# Antibody Fv variants against a Flavobacterium ribosomal protein

The target was a sigma 54 modulation/S30EA-like ribosomal protein from Flavobacterium.

Target sequence: MQIQYNISNIGEEDQRIVERLDDLFNSNLSRFTEKITRLEVHLSDENSHKEGQNDKRCMLEARIAGVSPIAVTSQASSFDEASKIASGKLKNKLDTIFDKLKN

Starting Fv, numbered sequentially along each chain: VH: EVQLVESGGGLVQPGGSLRLSCAASGFTFSRSEISWVRQAPGKGLEWVASIDPRDGVTDYADSVKGRFTISADTSKNTAYLQMNSLRAEDTAVYYCARLKHYLVAFDLWGQGTLVTVSS VL: DIQMTQSPSSLSASVGDRVTITCRASQDIIYFLAWYQQKPGKAPKLLIYSASNLQSGVPSRFSGSGSGTDFTLTISSLQPEDFATYYCQQNLLKPWTFGQGTKVEIK

This is the structural model for those sequences.
């Protein structure tokens, strides 16, 4: 699984975010790492970096051979939390899709 | 203006070749999956091929595999369909269409270009 | 391949009528279904995506419903400009496939 990051409006405190998110996504999507050819990760701050708001957005798009692109989004007070929620949403969608494809 | 414009259609003999172009404007072509969809005279729609310019991944309908090649040139915002070994059953209007992320649907279509394959 | 079967193949209705078109998939496609309108000599136009979501700029008289294998497009009050052929399409698995179309004629 190749992971590509597109990050905007992220502060210095998040220097290690890619390392943490690589671990998060490889762990939460471990059942699908052989099927996903590319995971696109888009991180953005929706409200000009104001603290204390649910304004950190994570969008994930999974690419799988012969299947529609699968995308999810989430917002939270931090990128780590938004990404955790988004990875859970993506896992659930992939579980459903692959359960249906077994038949 | 957001649009797709097809060109390159025409009359060709069976076994011949033709190259269609799909010129994009008004959106980020390099991040947009493009498909070719054809419609034979008086018939329904048939998906033919797709390309994602982000990673170059292509897919084809079984009826055109080995004969047709889809490609994209992001520097020209243009997708192409190279059609070889053409058959009479390939006669159709060929549309290019954009798959918008999140919608999982073709939200933008060109006007179509006619390909006629006849002796 | 996933076969898409539309019903009816054609219909005639009066302005103001409620029109219903059905689409059945040969296997479970969850909500990966779109509806298109095509007028003679024109390209298809997206009406509904993900089974039930109205595309921007499409009149609210159009609606979609269903999931799994059975889907419905409804026009709540048919207008003269709704004369067209309507297609459903699954886009869960390639090859992406279309229904055979439903021609709507206005009396």
């Amino acid at each position: 699984m190749q992971i590509q990051y597109n990050i905007s409006n992220i502060g210095e405190e998040d220097q290690r975010i890619v390392e943490r998110l690589d671990d998060l996504f490889n762990s939460n999507l471990s059942r699908f790492t052989e099927k996903i050819t590319r995971l696109e990760v888009h991180l953005s701050d929706e409200n000009s970096h104001k603290e204390g708001q649910n304004d950190k957005r994570c969008m994930l798009e999974a690419r799988i051979a012969g299947v529609s692109p699968i995308a999810v989004t989430s917002q939270a007070s931090s990128f780590d939390e938004a990404s955790k929620i988004a990875s859970g949403k993506l896992k659930n969608k992939l579980d459903t899709i692959f359960d249906k494809l077994k038949n | 203006e957001v649009q797709l414009v097809e060109s390159g259609g025409g009359l060709v003999q069976p076994g011949g070749s033709l190259r269609l172009s799909c010129a994009a404007s008004g959106f980020t072509f390099s991040r947009s999956e493009i498909s070719w969809v054809r419609q034979a005279p008086g018939k329904g729609l048939e998906w033919v091929a797709s390309i994602d310019p982000r990673d170059g991944v292509t897919d084809y309908a079984d009826s055109v595999k080995g004969r047709f090649t889809i490609s994209a040139d992001t520097s020209k915002n243009t997708a192409y369909l190279q059609m070889n070994s053409l058959r009479a059953e390939d006669t159709a209007v060929y549309y290019c269409a954009r798959l918008k992320h999140y919608l999982v649907a073709f939200d933008l279509w060109g006007q179509g270009t006619l390909v006629t394959v006849s002796s | 391949d996933i076969q898409m079967t539309q019903s009816p193949s054609s219909l005639s209705a009066s302005v103001g009528d409620r029109v219903t078109i059905t689409c059945r998939a040969s296997q479970d496609i969850i909500y990966f279904l779109a509806w298109y309108q095509q007028k003679p000599g024109k390209a298809p136009k997206l009406l509904i995506y993900s089974a039930s979501n109205l595309q921007s700029g499409v009149p609210s008289r159009f609606s979609g419903s269903g999931s799994g294998t059975d889907f419905t497009l409804t026009i709540s009050s048919l207008q003269p400009e709704d004369f067209a052929t309507y297609y459903c399409q699954q886009n869960l698995l390639k090859p992406w496939t279309f229904g055979q179309g439903t021609k709507v004629e206005i009396k």

All structures were predicted, and every statement about binding rests on computed assessments of their interfaces rather than on measurement.

## The charged strands and their surroundings

The heavy-chain R54D mutant was far less likely to bind than the starting design, by the model. Arg54, in CDR-H2, had formed salt bridges with target Glu40 and Glu61. The mutant had no reliable docked structure, plausibly because aspartate put a negative charge beside these acidic residues.

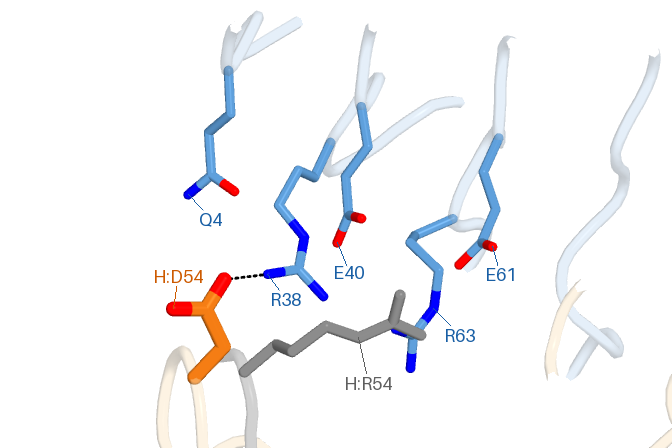
Heavy-chain R54D near target Glu40, Glu61 and Arg63, with the old side chain in gray, the new one in orange and target residues in blue. Only one of the repeated predictions is pictured each time, with dashes for its possible hydrogen bonds; some don't hold up in repeat predictions, and the text doesn't count them.

Heavy-chain D55L with light-chain L93N also made binding far less likely in the model. Asp55 had only grazed target Arg38, while Leu93 had packed against target Leu101. The complex could no longer be placed with confidence. Losing that hydrophobic contact may have mattered, although the two replacements were not tested separately.

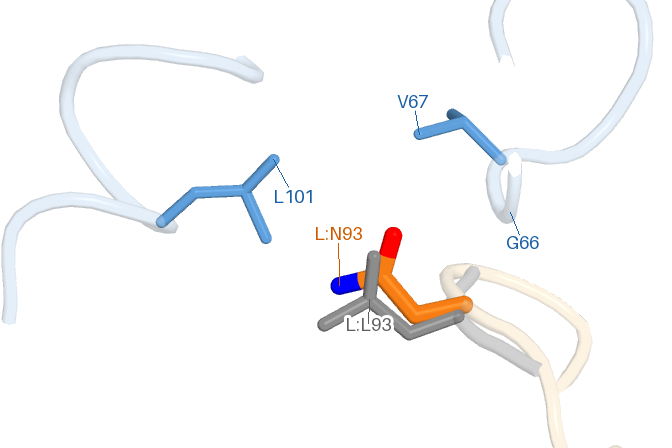
Light-chain L93N, laid onto the earlier design's pose, with target Gly66, Val67 and Leu101.

Heavy-chain E33Q/L99P with light-chain N91H was less likely to bind, by the model. In the starting design, Glu33 had paired with target Arg63, Leu99 had rested on target Pro69, and Asn91 had shared a backbone hydrogen bond with target Ser68. The mutant's pose was uncertain, and no single replacement could be blamed.

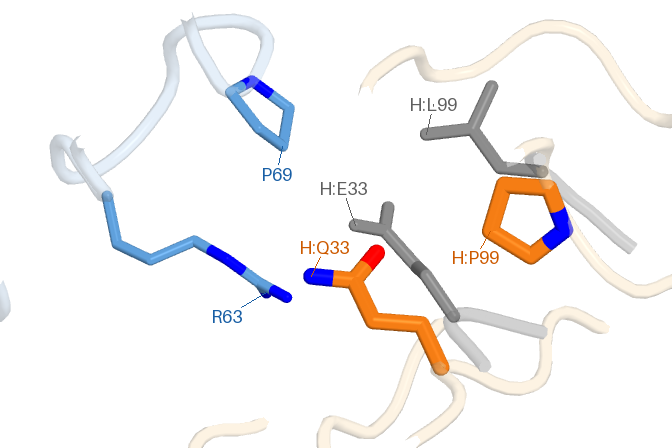
Heavy-chain E33Q/L99P with target Arg63 and Pro69.

With heavy-chain E33D alone, the model rated binding more likely, and this mutant became the current lead. The shorter CDR-H1 side chain kept the salt bridge to target Arg63. Heavy-chain His101 gained a hydrogen bond to the same arginine, and light-chain Trp96 now packed against and hydrogen-bonded to target Ser68. Keeping the charge on a shorter arm may have let neighboring loops settle closer.

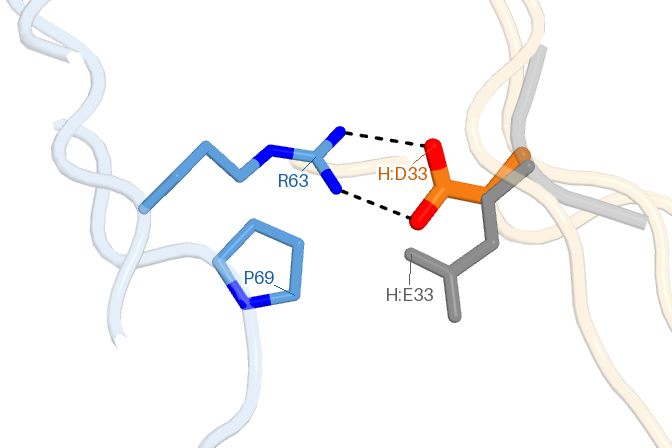
Heavy-chain E33D beside target Arg63 and Pro69.

Heavy-chain D52Q was predicted to be far less likely to bind than the current lead. Asp52 had formed salt bridges with target Arg38 and Arg63, whereas neutral glutamine offered only a hydrogen bond to Arg63. Heavy-chain Arg54 also lost its salt bridge to target Glu40, though it gained a hydrogen bond to target Gln4. The paired arginines appeared to need a negative partner.

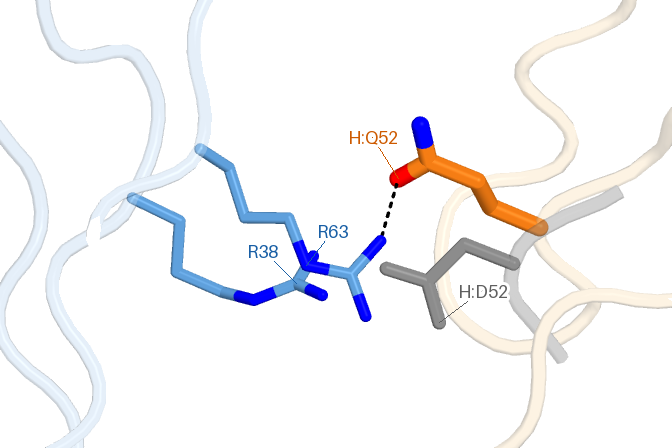
Heavy-chain D52Q with target Arg38 and Arg63.

Combining heavy-chain D33G/L99V with light-chain L93F left the Fv far less likely to bind, by the model. Glycine removed the carboxylate facing target Arg63, and the other replacements reshaped side chains that had touched target Pro69 and Leu101. No dependable pose emerged to separate these effects.

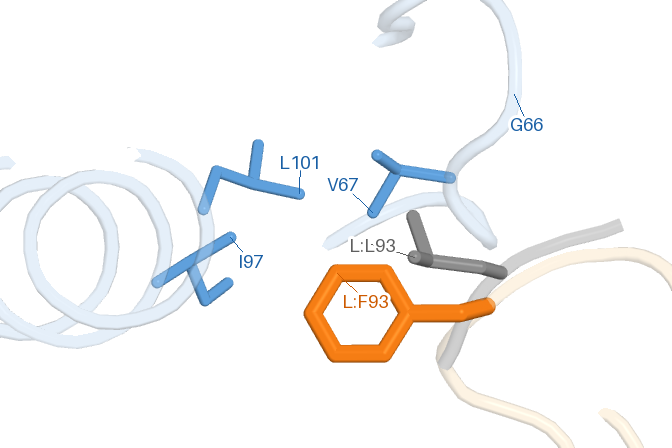
Light-chain L93F with target Gly66, Val67, Ile97 and Leu101.

The heavy-chain D33N mutant was likewise far less likely to bind in the model. Asparagine is close to aspartate in size but cannot form a salt bridge with target Arg63, and the docking became uncertain. This single replacement suggested that the charge itself mattered at position 33.

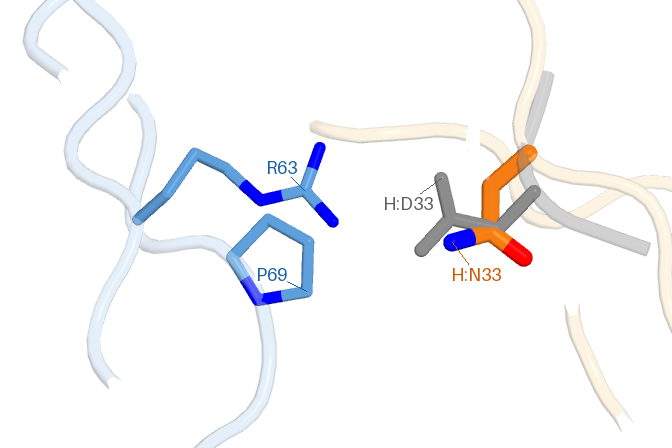
Heavy-chain D33N near target Arg63 and Pro69.

## The helix and the Ser68 loop

Light-chain I30G made binding far less likely, according to the model. Ile30, in CDR-L1, had lain against Thr96, Ile97 and Lys100 of the target helix. The mutant was not confidently docked, probably because glycine left that surface uncovered and may also have loosened the antibody loop.

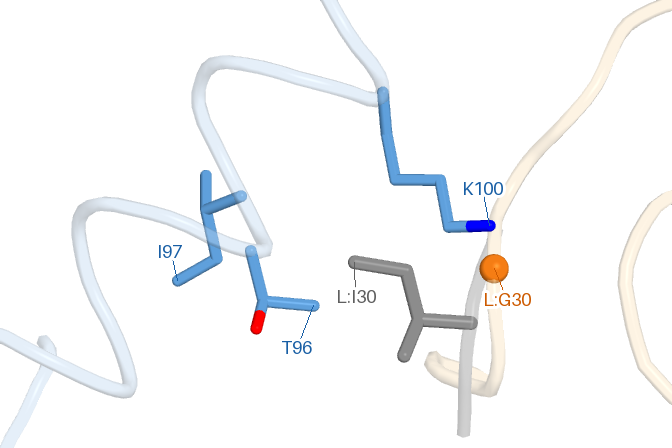
Light-chain I30G opposite target Thr96, Ile97 and Lys100.

For heavy-chain D33W with light-chain N91D, the model again found binding far less likely. Tryptophan put a bulky neutral ring in place of the charge paired with target Arg63, while aspartate added a charge where Asn91 had bonded to target Ser68. No pose was reliable. Given the D33N result, the lost salt bridge could have been explanation enough.

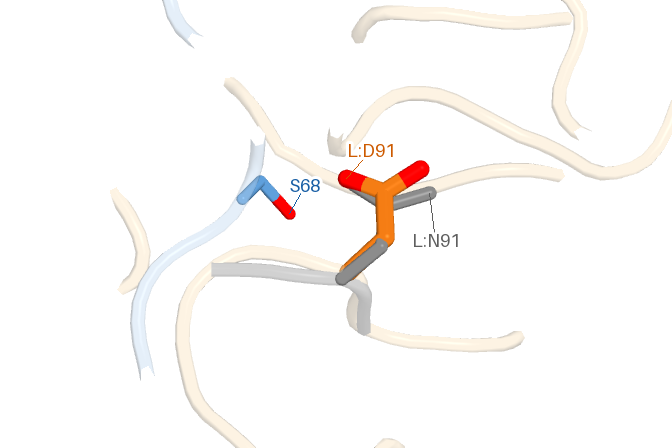
Light-chain N91D, superimposed on the earlier design's pose, with target Ser68.

Light-chain L92A/L93I was far less likely to bind than the current lead, by the model. These CDR-L3 leucines had packed against target Ile97 and Leu101, respectively, and Leu92 had also made a main-chain hydrogen bond with target Ser68. The mutant's placement was uncertain. Although both replacements were nonpolar, shortening one side chain and moving the branch point of the other may have spoiled the fit.

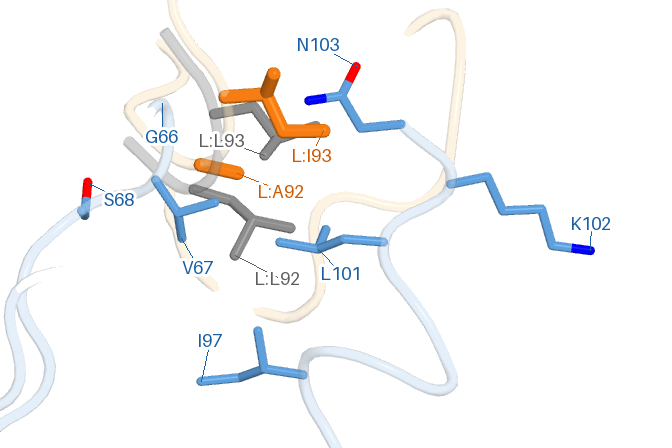
Light-chain L92A/L93I with target residues including Ser68, Ile97 and Leu101.

## The strand face and the flanking contacts

Heavy-chain Y102L was more likely to bind, by the model, and became the current lead. Tyr102, in CDR-H3, had packed against target Met59, Ala71 and Thr73. Leucine kept Met59 and Ala71 and reached Val72 instead of Thr73, suggesting that a compact aliphatic group suited this mostly nonpolar patch. The gain came despite the loss of the hydrogen bond from heavy-chain His101 to target Arg63.

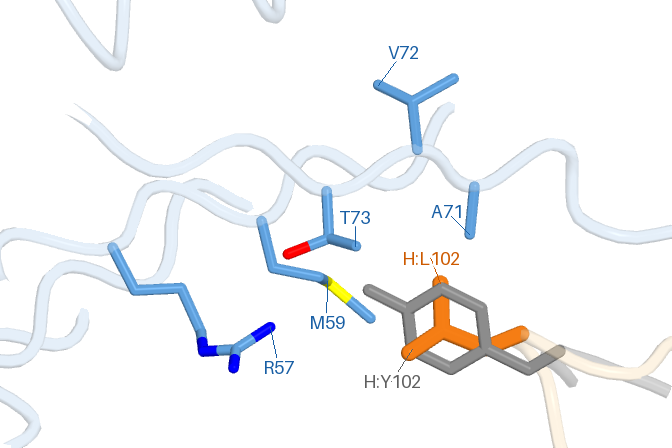
Heavy-chain Y102L with target Met59, Ala71, Val72 and Thr73.

The model judged light-chain D28E/I30N less likely to bind. Glu28 still touched target Lys100 but lacked the salt bridge that Asp28 had made. Polar Asn30 only brushed the helix surface that isoleucine had covered, so either replacement could have contributed.

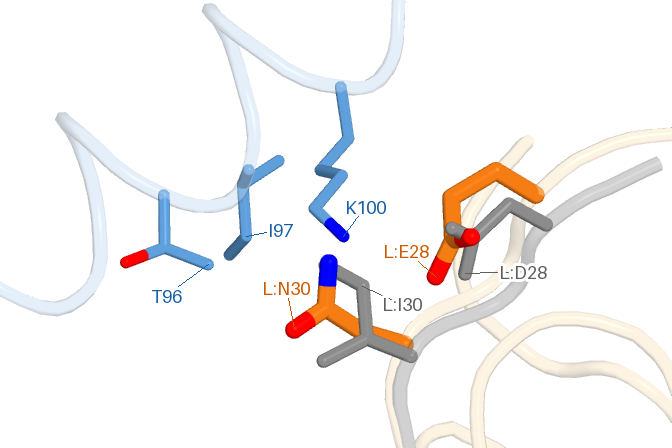
Light-chain D28E/I30N with target Thr96, Ile97 and Lys100.

Heavy-chain H101S was about as likely to bind as the current lead, by the model, and was not adopted. Serine preserved the hydrogen bond and packing with target Glu61 but gave up histidine's contact with target Pro69. The ring therefore seemed dispensable.

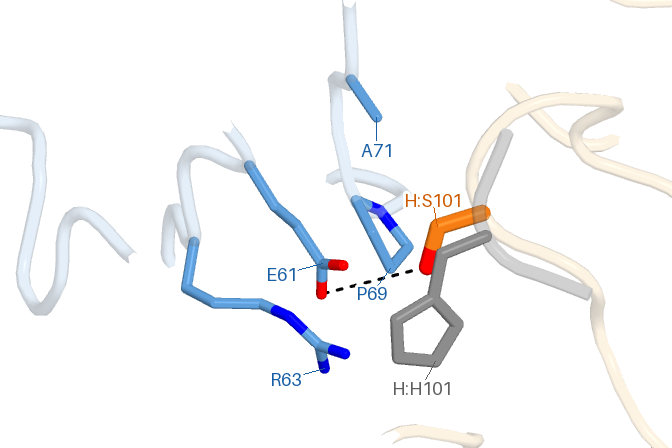
Heavy-chain H101S near target Glu61, Arg63, Pro69 and Ala71.

Heavy-chain R31Y/D33G with light-chain K94H came out less likely to bind in the model. Arg31 had held no stable contact in the current lead, whereas Tyr31 hydrogen-bonded to target Asn6 and packed against target His42. His94 kept the main-chain bond to target Gly66. However, Gly33 lost the salt bridge to target Arg63, and heavy-chain Asp52 now lay near the like-charged target Glu61. These electrostatic costs probably outweighed the new contacts.

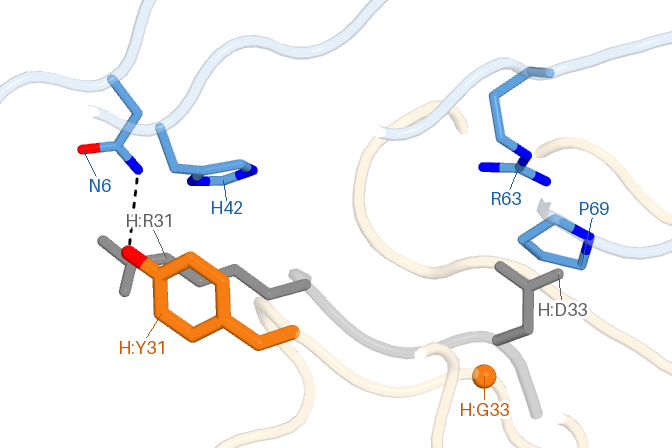
Heavy-chain R31Y/D33G with target Asn6, His42 and Arg63.

Pairing heavy-chain H101S with light-chain Y31E made binding more likely, by the model, and both were carried into the current lead. Ser101 again hydrogen-bonded to target Glu61. Because H101S alone had been neutral, the gain pointed to Y31E, at least in this combination. The contacts did not explain it: Tyr31 had grazed target Lys93, and Glu31 had no persistent partner. A longer-range attraction to that lysine was possible.

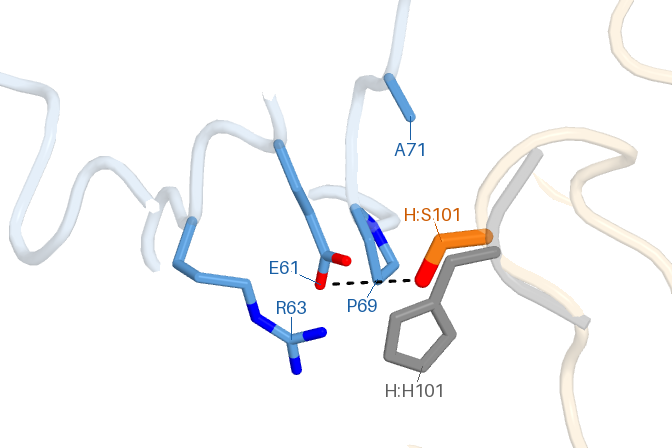
Heavy-chain H101S with target Glu61, Pro69 and Ala71.

## The Gly66–Pro69 loop and the adjoining strand

Light-chain N91G/K94Y was less likely to bind than the current lead, by the model. Both positions kept their backbone hydrogen bonds, to target Ser68 and Gly66 respectively, and Tyr94 added packing against target Gly66 and Val67. Elsewhere, heavy-chain Val104 and light-chain Leu92 gained contacts with target Ser68, while heavy-chain Leu102 lost target Val72. These changes did not clearly account for the decline, though glycine may have made CDR-L3 more flexible.

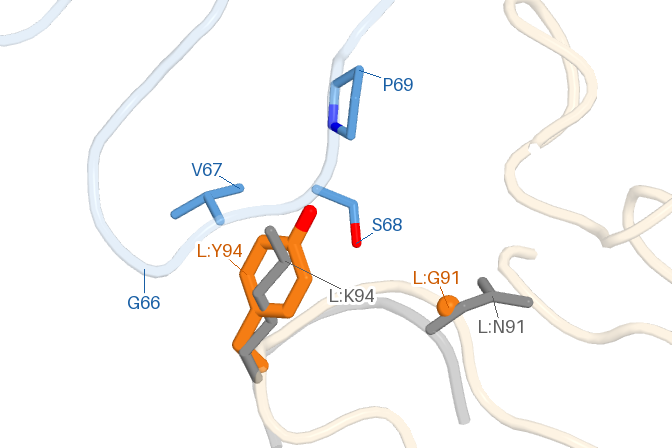
Light-chain N91G/K94Y along target Gly66, Val67, Ser68 and Pro69.

Heavy-chain L99Y with light-chain K94Y/W96S was more likely to bind, by the model, and took over as the current lead. Tyr99 kept leucine's packing against target Pro69 and added a hydrogen bond to its backbone. Tyr94 retained the main-chain bond to target Gly66 and lay along Gly66, Val67 and Ser68, while Ser96 gave up tryptophan's contacts with Ser68. Heavy-chain Ser101 gained packing against target Pro69 and Ile70 and a main-chain bond with target Ala71. Removing tryptophan may have made room for the tyrosines, but no replacement could be credited individually.

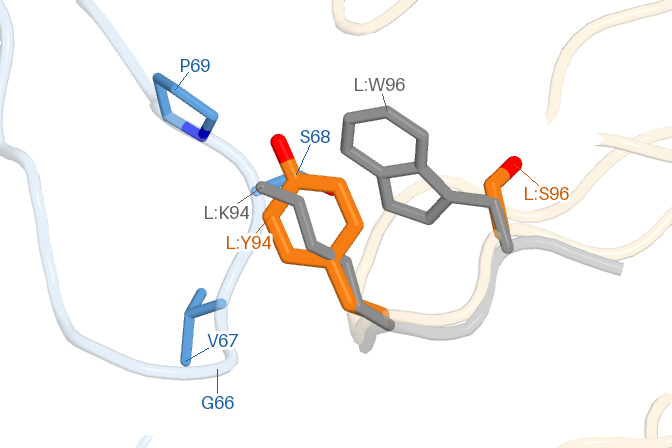
Light-chain K94Y/W96S with target Gly66, Val67, Ser68 and Pro69.

The heavy-chain reversion L102Y made binding less likely in the model. Leu102 had packed against target Met59, Ala71, Val72 and Thr73, whereas tyrosine kept only Thr73. A new contact between light-chain Phe32 and target Lys93 evidently did not compensate, reinforcing the preference for leucine.

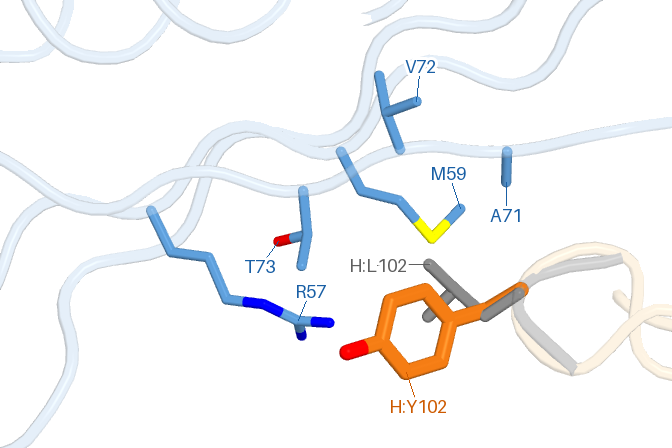
Heavy-chain L102Y with target Met59, Ala71, Val72 and Thr73.

## The interface as a whole

The best design carried heavy-chain E33D/L99Y/H101S/Y102L and light-chain Y31E/K94Y/W96S. By the model, it was far more likely to bind than the starting Fv, and its interface was confidently predicted. In this structure, light-chain Glu31 did form a salt bridge with target Lys93.

Final sequence: VH: EVQLVESGGGLVQPGGSLRLSCAASGFTFSRSDISWVRQAPGKGLEWVASIDPRDGVTDYADSVKGRFTISADTSKNTAYLQMNSLRAEDTAVYYCARYKSLLVAFDLWGQGTLVTVSS VL: DIQMTQSPSSLSASVGDRVTITCRASQDIIEFLAWYQQKPGKAPKLLIYSASNLQSGVPSRFSGSGSGTDFTLTISSLQPEDFATYYCQQNLLYPSTFGQGTKVEIK

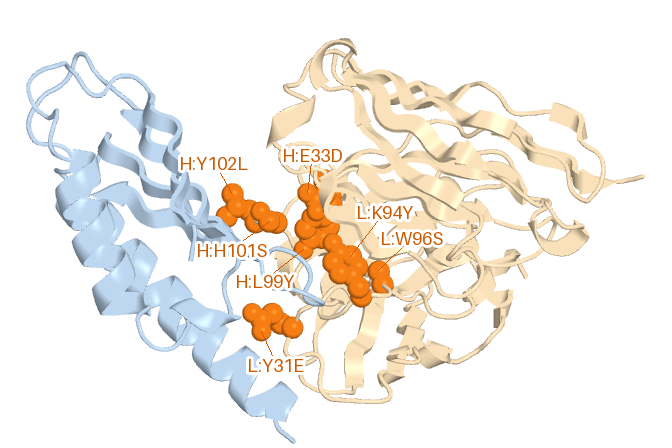
The final complex, with the target in pale blue, the binder in pale orange and side chains that differ from the start as orange spheres.

On the target's strands, the predictions favored matched charges: heavy-chain Asp33 and Asp52 against target Arg63 and Arg38, and heavy-chain Arg54 against target Glu40. The patch around target Met59 and Ala71 preferred leucine to tyrosine at heavy-chain 102, while serine sufficed at heavy-chain 101 to bond with target Glu61.

Along the target's Gly66–Pro69 loop, the favored arrangement combined backbone hydrogen bonds from CDR-L3 with tyrosines at heavy-chain 99 and light-chain 94, supported only as a set with light-chain Ser96. On the helix, the predictions favored light-chain Ile30, Leu92 and Leu93 over target Ile97 and Leu101, flanked by light-chain Asp28 and Glu31 facing target Lys100 and Lys93.

The predictions argued most clearly against neutralizing heavy-chain 33 or 52, reversing the charge at heavy-chain 54, or stripping the hydrophobic side chain from light-chain 30. Every mutant that altered light-chain 91, 92 or 93 was also less likely to bind in the model, although none of those replacements was tested alone.